# Designing a minibinder against a PDZ domain-containing protein from Strombidinopsis acuminata

Target sequence: MGAACCAGEDGGGGAQLSELKAAPPEKIDYGQEAEQTSEYTMVIDFRLPDGSCQKSSFTRRPLGLDIDKKMPMTTMRVRDGSAGQAAGVEVGWVIEAIQGQSIEGMDFKDAYEVLKKASADLAEQSP

Starting binder sequence: NPYFDYLYFYLVNMLGMSDEVAEEIVERYRRRYGSVERVYDRLMEKRNRVDLGPVKRIDSPEEAERLIDRILAQ

All structures and binding outcomes here were computed predictions, untested by experiment.

## Mutant 1

The first mutant changed binder phenylalanine 4 to aspartate in helix 1 and methionine 44 to arginine in helix 3. Neither original residue had steady target contact. Predicted affinity increased, making this mutant the incumbent, the design on which further mutations were built. Arg44 formed a salt bridge with target Asp66, which binder Arg47 relinquished, and a hydrogen bond to the target's Ile67 backbone. Asp4 made no lasting contact, so the arginine was the likelier contributor.

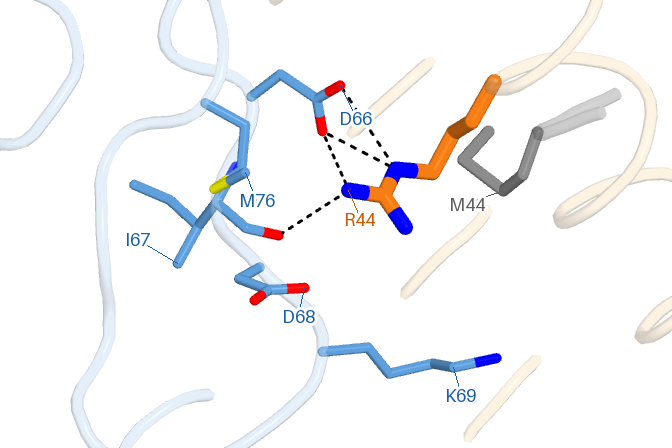
Methionine 44 to arginine near target Asp66 and Ile67, with the old side chain gray, the new one orange and target residues blue. Here and below, any dashes link polar atoms that lie close in one sampled model; the discussion ignores those that don't recur across predictions.

## Mutant 2

Phenylalanine 9 to asparagine was paired with leucine 52 to glutamine. Phe9 had rested against target Tyr112, Leu115, Lys116 and Ser119, and the loop residue Leu52 against target Arg79. The mutant ranked far worse, with no reliable pose. Both mutations put polar amides in place of hydrophobic packing, with probably more at stake at position 9.

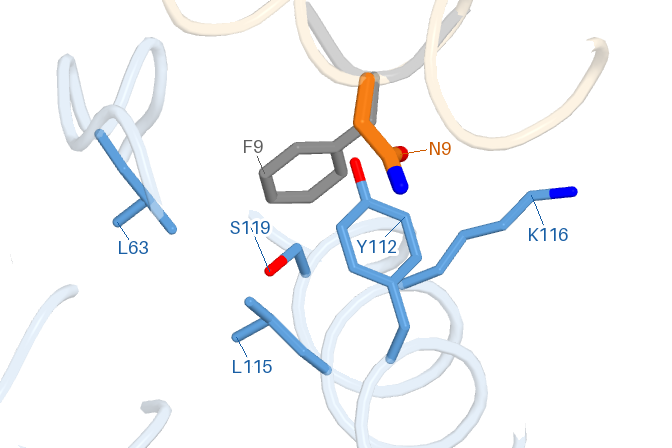
Phenylalanine 9 to asparagine, overlaid on the incumbent's pose beside target Tyr112 and Leu115.

## Mutant 3

Leucine 52 to glutamine, at the contact with target Arg79, was next combined with aspartate 59 to tryptophan, at a loop position without steady contact. Predicted binding was weaker. Gln52 only grazed target Arg77, Trp59 found no partner, and binder Arg57 lost its salt bridge to target Glu124. The pose survived, however, implicating Asn9 in the previous collapse.

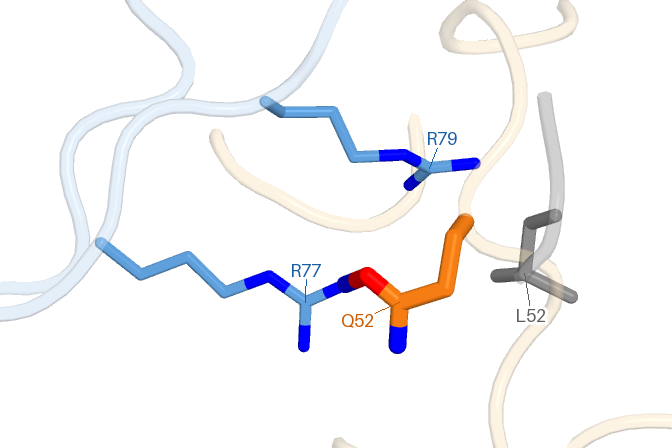
Leucine 52 to glutamine, with target Arg77 and Arg79.

## Mutant 4

This mutant changed arginine 47 to glycine and valine 55 to glutamine. Arg47 had lain near the like charges of target Arg77 and Arg79, while Val55 packed against target Pro62, Arg79 and Gly81. Predicted affinity decreased. Gly47 formed a backbone hydrogen bond to Arg77, and Gln55 kept the backbone bond to target Asp80 but lost Gly81. Poorer loop packing, or glycine destabilizing helix 3, may have outweighed the relief of repulsion.

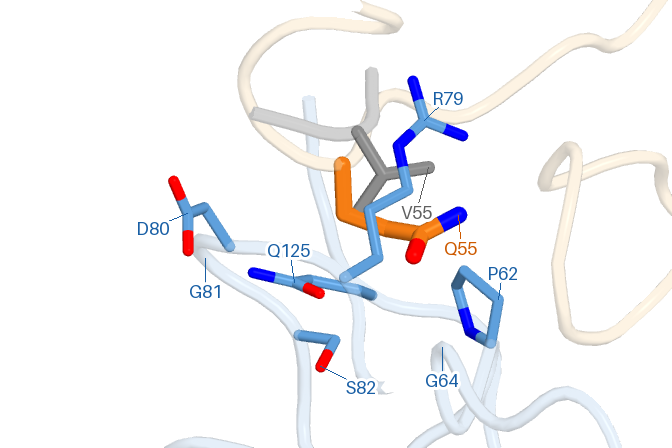
Valine 55 to glutamine, with target Pro62, Arg79, Asp80 and Gly81.

## Mutant 5

Tyrosine 6 to serine accompanied aspartate 41 to phenylalanine. Tyr6 had packed against target Phe108 and Tyr112, and Asp41 in helix 3 had formed a salt bridge with target Lys69. The pair was predicted to diminish binding sharply, and no dependable pose emerged. Losing either the aromatic packing or the charge pair could have been responsible.

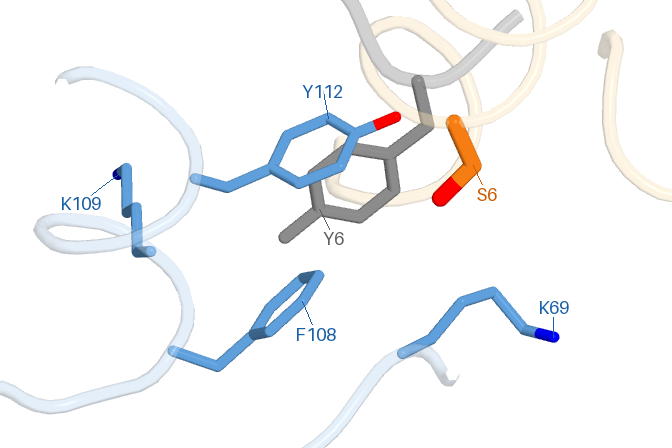
Tyrosine 6 to serine, with target Phe108 and Tyr112.

## Mutant 6

The mutations were leucine 11 to alanine, at a helix 1 position without steady contact, and arginine 47 to phenylalanine, beside target Arg77 and Arg79. Predicted binding was stronger, and this mutant became the incumbent. Phe47 packed against both arginines, while Ala11 stayed off the interface. An aromatic ring can lie against arginine without repelling it, which plausibly explained why phenylalanine fared better here than glycine had, though neither was tested alone.

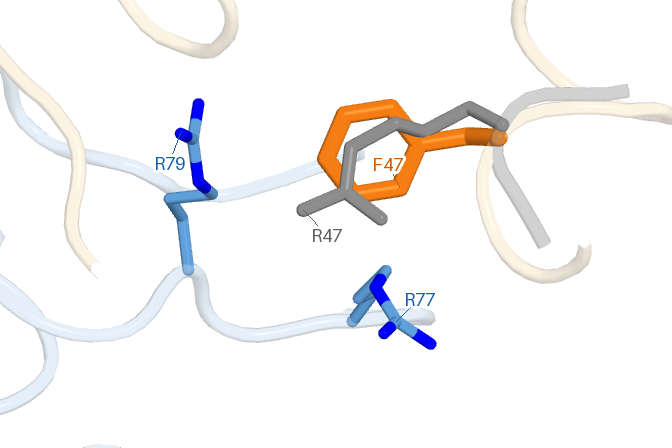
Arginine 47 to phenylalanine, with target Arg77 and Arg79.

## Mutant 7

Methionine 14 to arginine came with serine 18 to tyrosine. Met14 had spanned target Gly64, Leu65, Asp66, Arg77 and Arg79, whereas the loop residue Ser18 only brushed target Glu124. Predicted affinity fell steeply, and the binder could not be placed with confidence. Forcing a positive charge into a closely packed site beside two target arginines was the likelier cause.

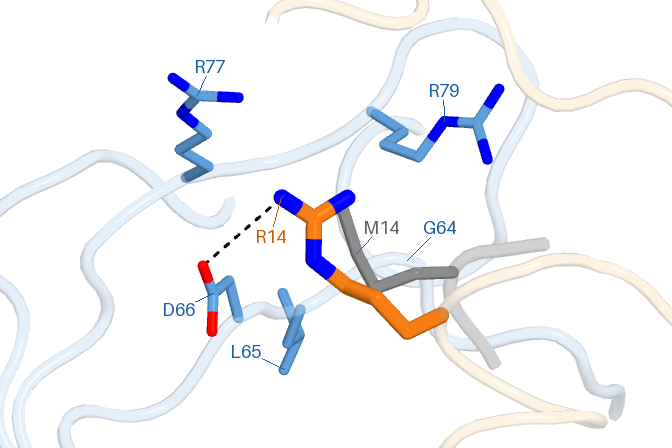
Methionine 14 to arginine, with target Gly64, Leu65, Asp66, Arg77 and Arg79.

## Mutant 8

A single mutation changed valine 55 to threonine, where the binder's loop nestled against target Pro62, Arg79, Gly81 and Ser82. The mutant ranked far worse. Thr55 gained a hydrogen bond to the Gly81 backbone but lost packing against Gly81 and Ser82. Threonine closely matches valine in shape, so the site appeared to prefer a nonpolar side chain, consistent with the glutamine result.

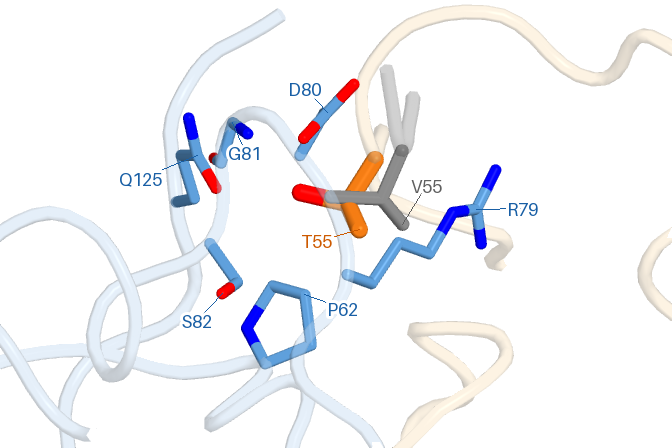
Valine 55 to threonine, with target Pro62, Arg79, Gly81 and Ser82.

## Mutant 9

Tyrosine 8 to alanine altered a helix 1 residue that had only skimmed target Lys116. The mutation was predicted to boost binding and joined the incumbent. Ala8 had no steady target contact, so contacts did not explain the gain; alanine's preference for helices may have helped.

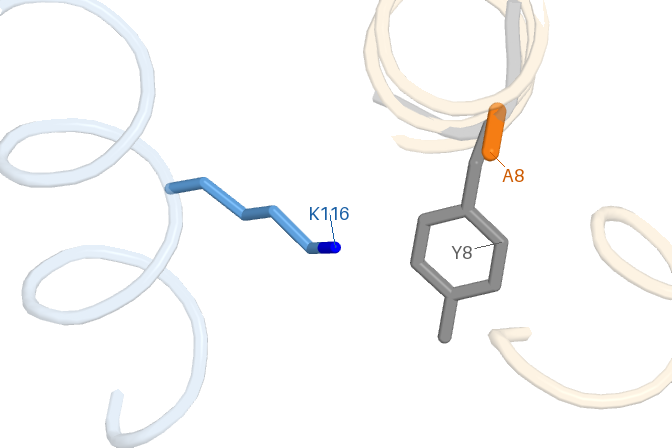
Tyrosine 8 to alanine, with target Lys116.

## Mutant 10

Tyrosine 6 to glutamine was combined with valine 12 to leucine. The original residues had touched target Phe108 and Tyr112, and target Arg61, respectively. Predicted binding was much weaker, with no trustworthy pose. Loss of the ring at position 6 was again a plausible cause, although the larger Leu12 could also have crowded the interface.

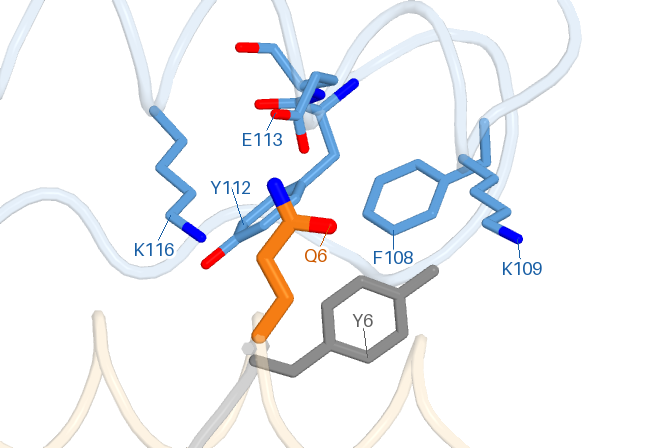
Tyrosine 6 to glutamine, overlaid on the incumbent's pose beside target Phe108 and Tyr112.

## Mutant 11

The sole mutation was aspartate 5 to alanine. Asp5 had made a salt bridge with target Lys116 and a backbone hydrogen bond to target Tyr112, while lying near the like-charged target Glu113. Predicted affinity decreased greatly, and the pose became uncertain. The salt bridge apparently mattered more than the nearby repulsion, perhaps by anchoring the start of helix 1.

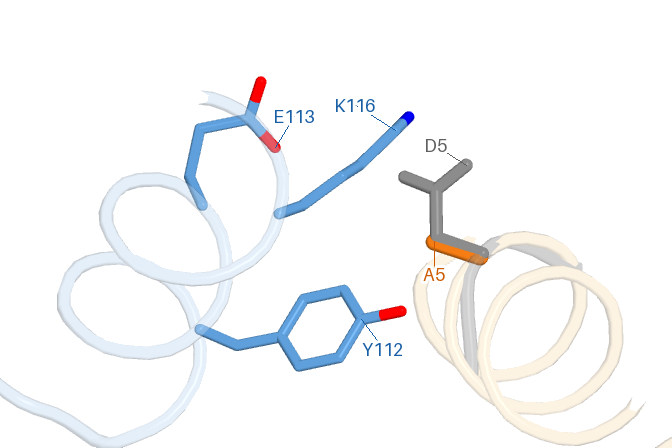
Aspartate 5 to alanine, overlaid on the incumbent's pose beside target Tyr112, Glu113 and Lys116.

## Mutant 12

This mutant changed arginine 44 to serine and isoleucine 58 to valine. Arg44 had formed salt bridges with target Asp66 and Asp68, while Ile58 in the loop had no steady contact. The mutant ranked worse. Ser44 retained only a backbone hydrogen bond to target Arg77. Together with the first mutant, this suggested that the acidic patch rewarded a long, positive side chain.

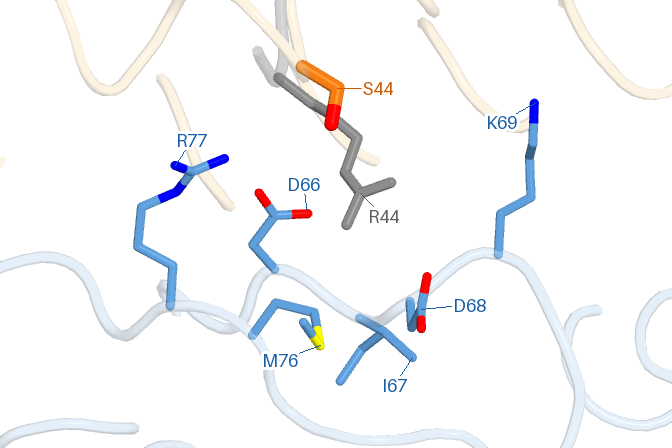
Arginine 44 to serine, with target Asp66, Asp68 and Arg77.

## Mutant 13

Proline 54 to glycine replaced a loop residue that had leaned on target Asp80. The mutation was predicted to diminish binding. Gly54 made a backbone hydrogen bond to target Arg79, but binder Leu52 lost its packing there, and binder Asn48 its hydrogen bond to target Arg77. Proline's rigidity had probably helped hold these neighbors in position.

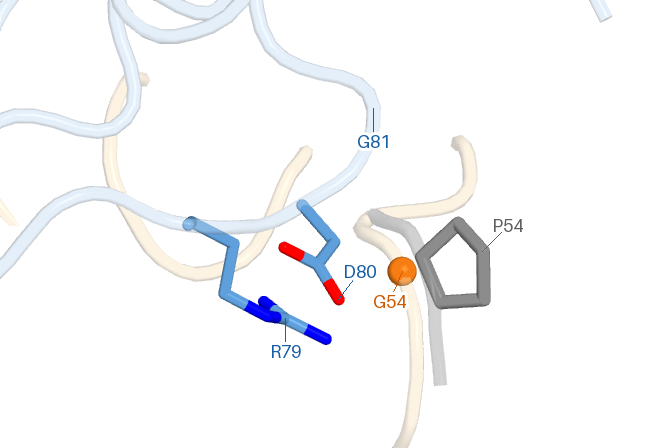
Proline 54 to glycine, with target Arg79 and Asp80.

## Mutant 14

Tyrosine 6 to phenylalanine was paired with aspartate 19 to glutamate. Tyr6 had contacted target Phe108 and Tyr112, and Asp19 in helix 2 had formed a salt bridge with target Arg61. Predicted binding was far weaker. Phe6 kept both aromatic contacts and added target Lys69, but Glu19 merely packed against Arg61, and binder Val12 lost touch with it. The broken salt bridge was the more visible explanation, though the missing tyrosine hydroxyl could also have mattered.

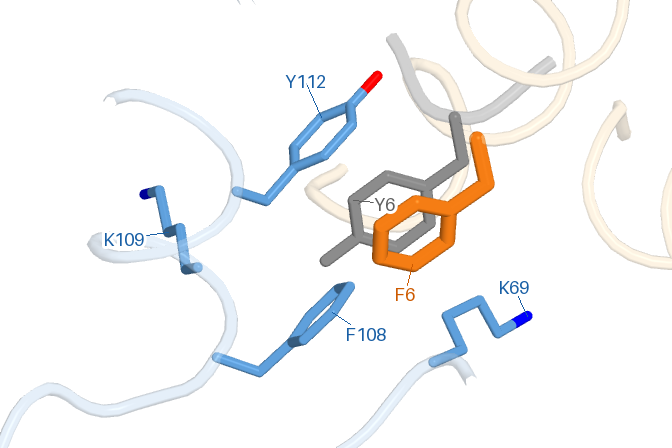
Tyrosine 6 to phenylalanine, with target Lys69, Phe108 and Tyr112.

## Mutant 15

The mutations were asparagine 13 to glutamine and asparagine 48 to aspartate. Asn13 had hydrogen-bonded to the backbone of target Leu63 and Gly64, and Asn48 to target Arg77. Predicted affinity increased, and the mutant became the incumbent. Gln13 preserved the existing contacts, while Asp48 turned a hydrogen bond into a salt bridge. That charge pairing was a plausible source of the gain, although glutamine also suits helices better than asparagine.

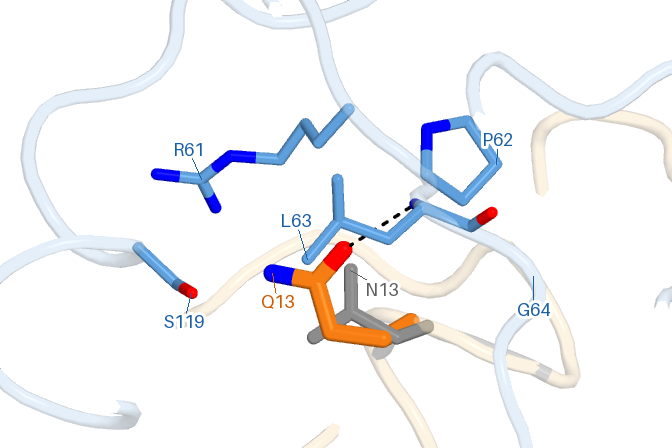
Asparagine 13 to glutamine, with target Leu63 and Gly64.

## Mutant 16

Leucine 15 to isoleucine accompanied arginine 57 to glutamine. Leu15 had grazed target Arg79, and Arg57 had formed a salt bridge with target Glu124. Predicted binding was essentially unchanged, and the incumbent stayed. Gln57 scarcely reached Glu124, but Ile15 gained a backbone hydrogen bond to Arg79, and binder Tyr10 a hydrogen bond to target Arg77. Either these changes balanced or the salt bridge contributed little.

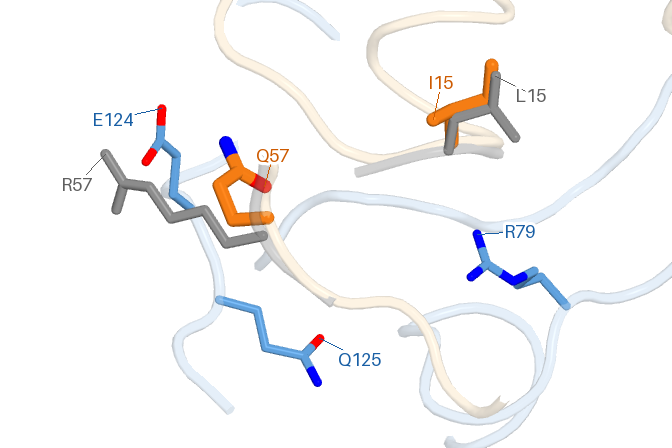
Arginine 57 to glutamine and leucine 15 to isoleucine, with target Glu124 and Arg79.

## Mutant 17

Aspartate 48 to tryptophan was combined with arginine 57 to histidine, replacing the salt-bridge partners of target Arg77 and Glu124, respectively. The mutant ranked worse. Trp48 still packed against Arg77, and His57 lightly touched target Glu124 and Pro127, but both bridges were gone. Since the previous mutant had tolerated losing Arg57, the charge at position 48 was probably the costlier loss.

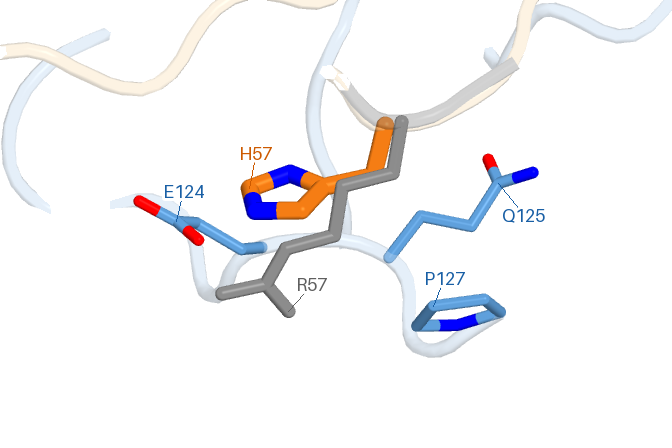
Arginine 57 to histidine, with target Glu124 and Pro127.

## The final design

Mutant 15 was the best overall, ranking far better than the starting design, with a confidently predicted interface. It carried Asp4, Ala8, Ala11, Gln13, Arg44, Phe47 and Asp48.

Final binder sequence: NPYDDYLAFYAVQMLGMSDEVAEEIVERYRRRYGSVERVYDRLREKFDRVDLGPVKRIDSPEEAERLIDRILAQ

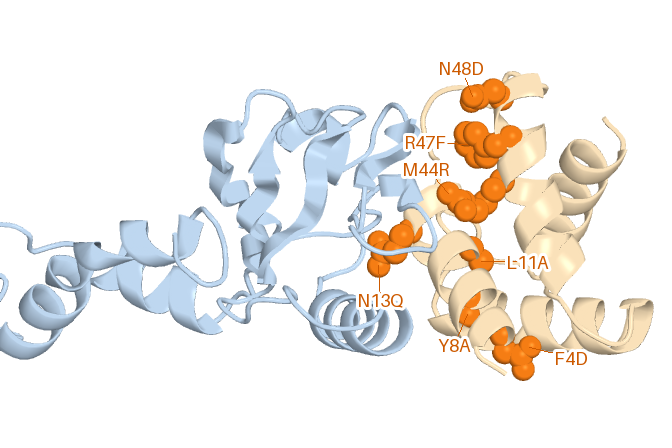
The final complex, with the target pale blue, the binder pale orange and the mutated side chains as orange spheres.

## What the predictions favored

In binder helix 1, the predictions favored aromatic rings at positions 6 and 9 against the target helix bearing Phe108, Tyr112 and Leu115, with Asp5 paired to target Lys116. An amide at position 13 bonded to the target backbone, and the uncharged Met14 lay across the target's Gly64 to Asp66. In the binder's loop, hydrophobic Leu52, rigid Pro54 and nonpolar Val55 suited the surface around target Arg79.

Elsewhere the predictions favored complementary charges: binder Asp19 with target Arg61, Asp41 with Lys69, Arg44 with Asp66, and Asp48 with Arg77. Binder Phe47 supplied a neutral ring against target Arg77 and Arg79. Most of these preferences were inferred from paired mutations, and only those at positions 5, 54 and 55 were tested singly.

The changes to avoid, by these predictions, were polar replacements for packed hydrophobic residues, positive charge beside the target's two arginines, glycine at position 54, and loss of the acidic side chain at position 5.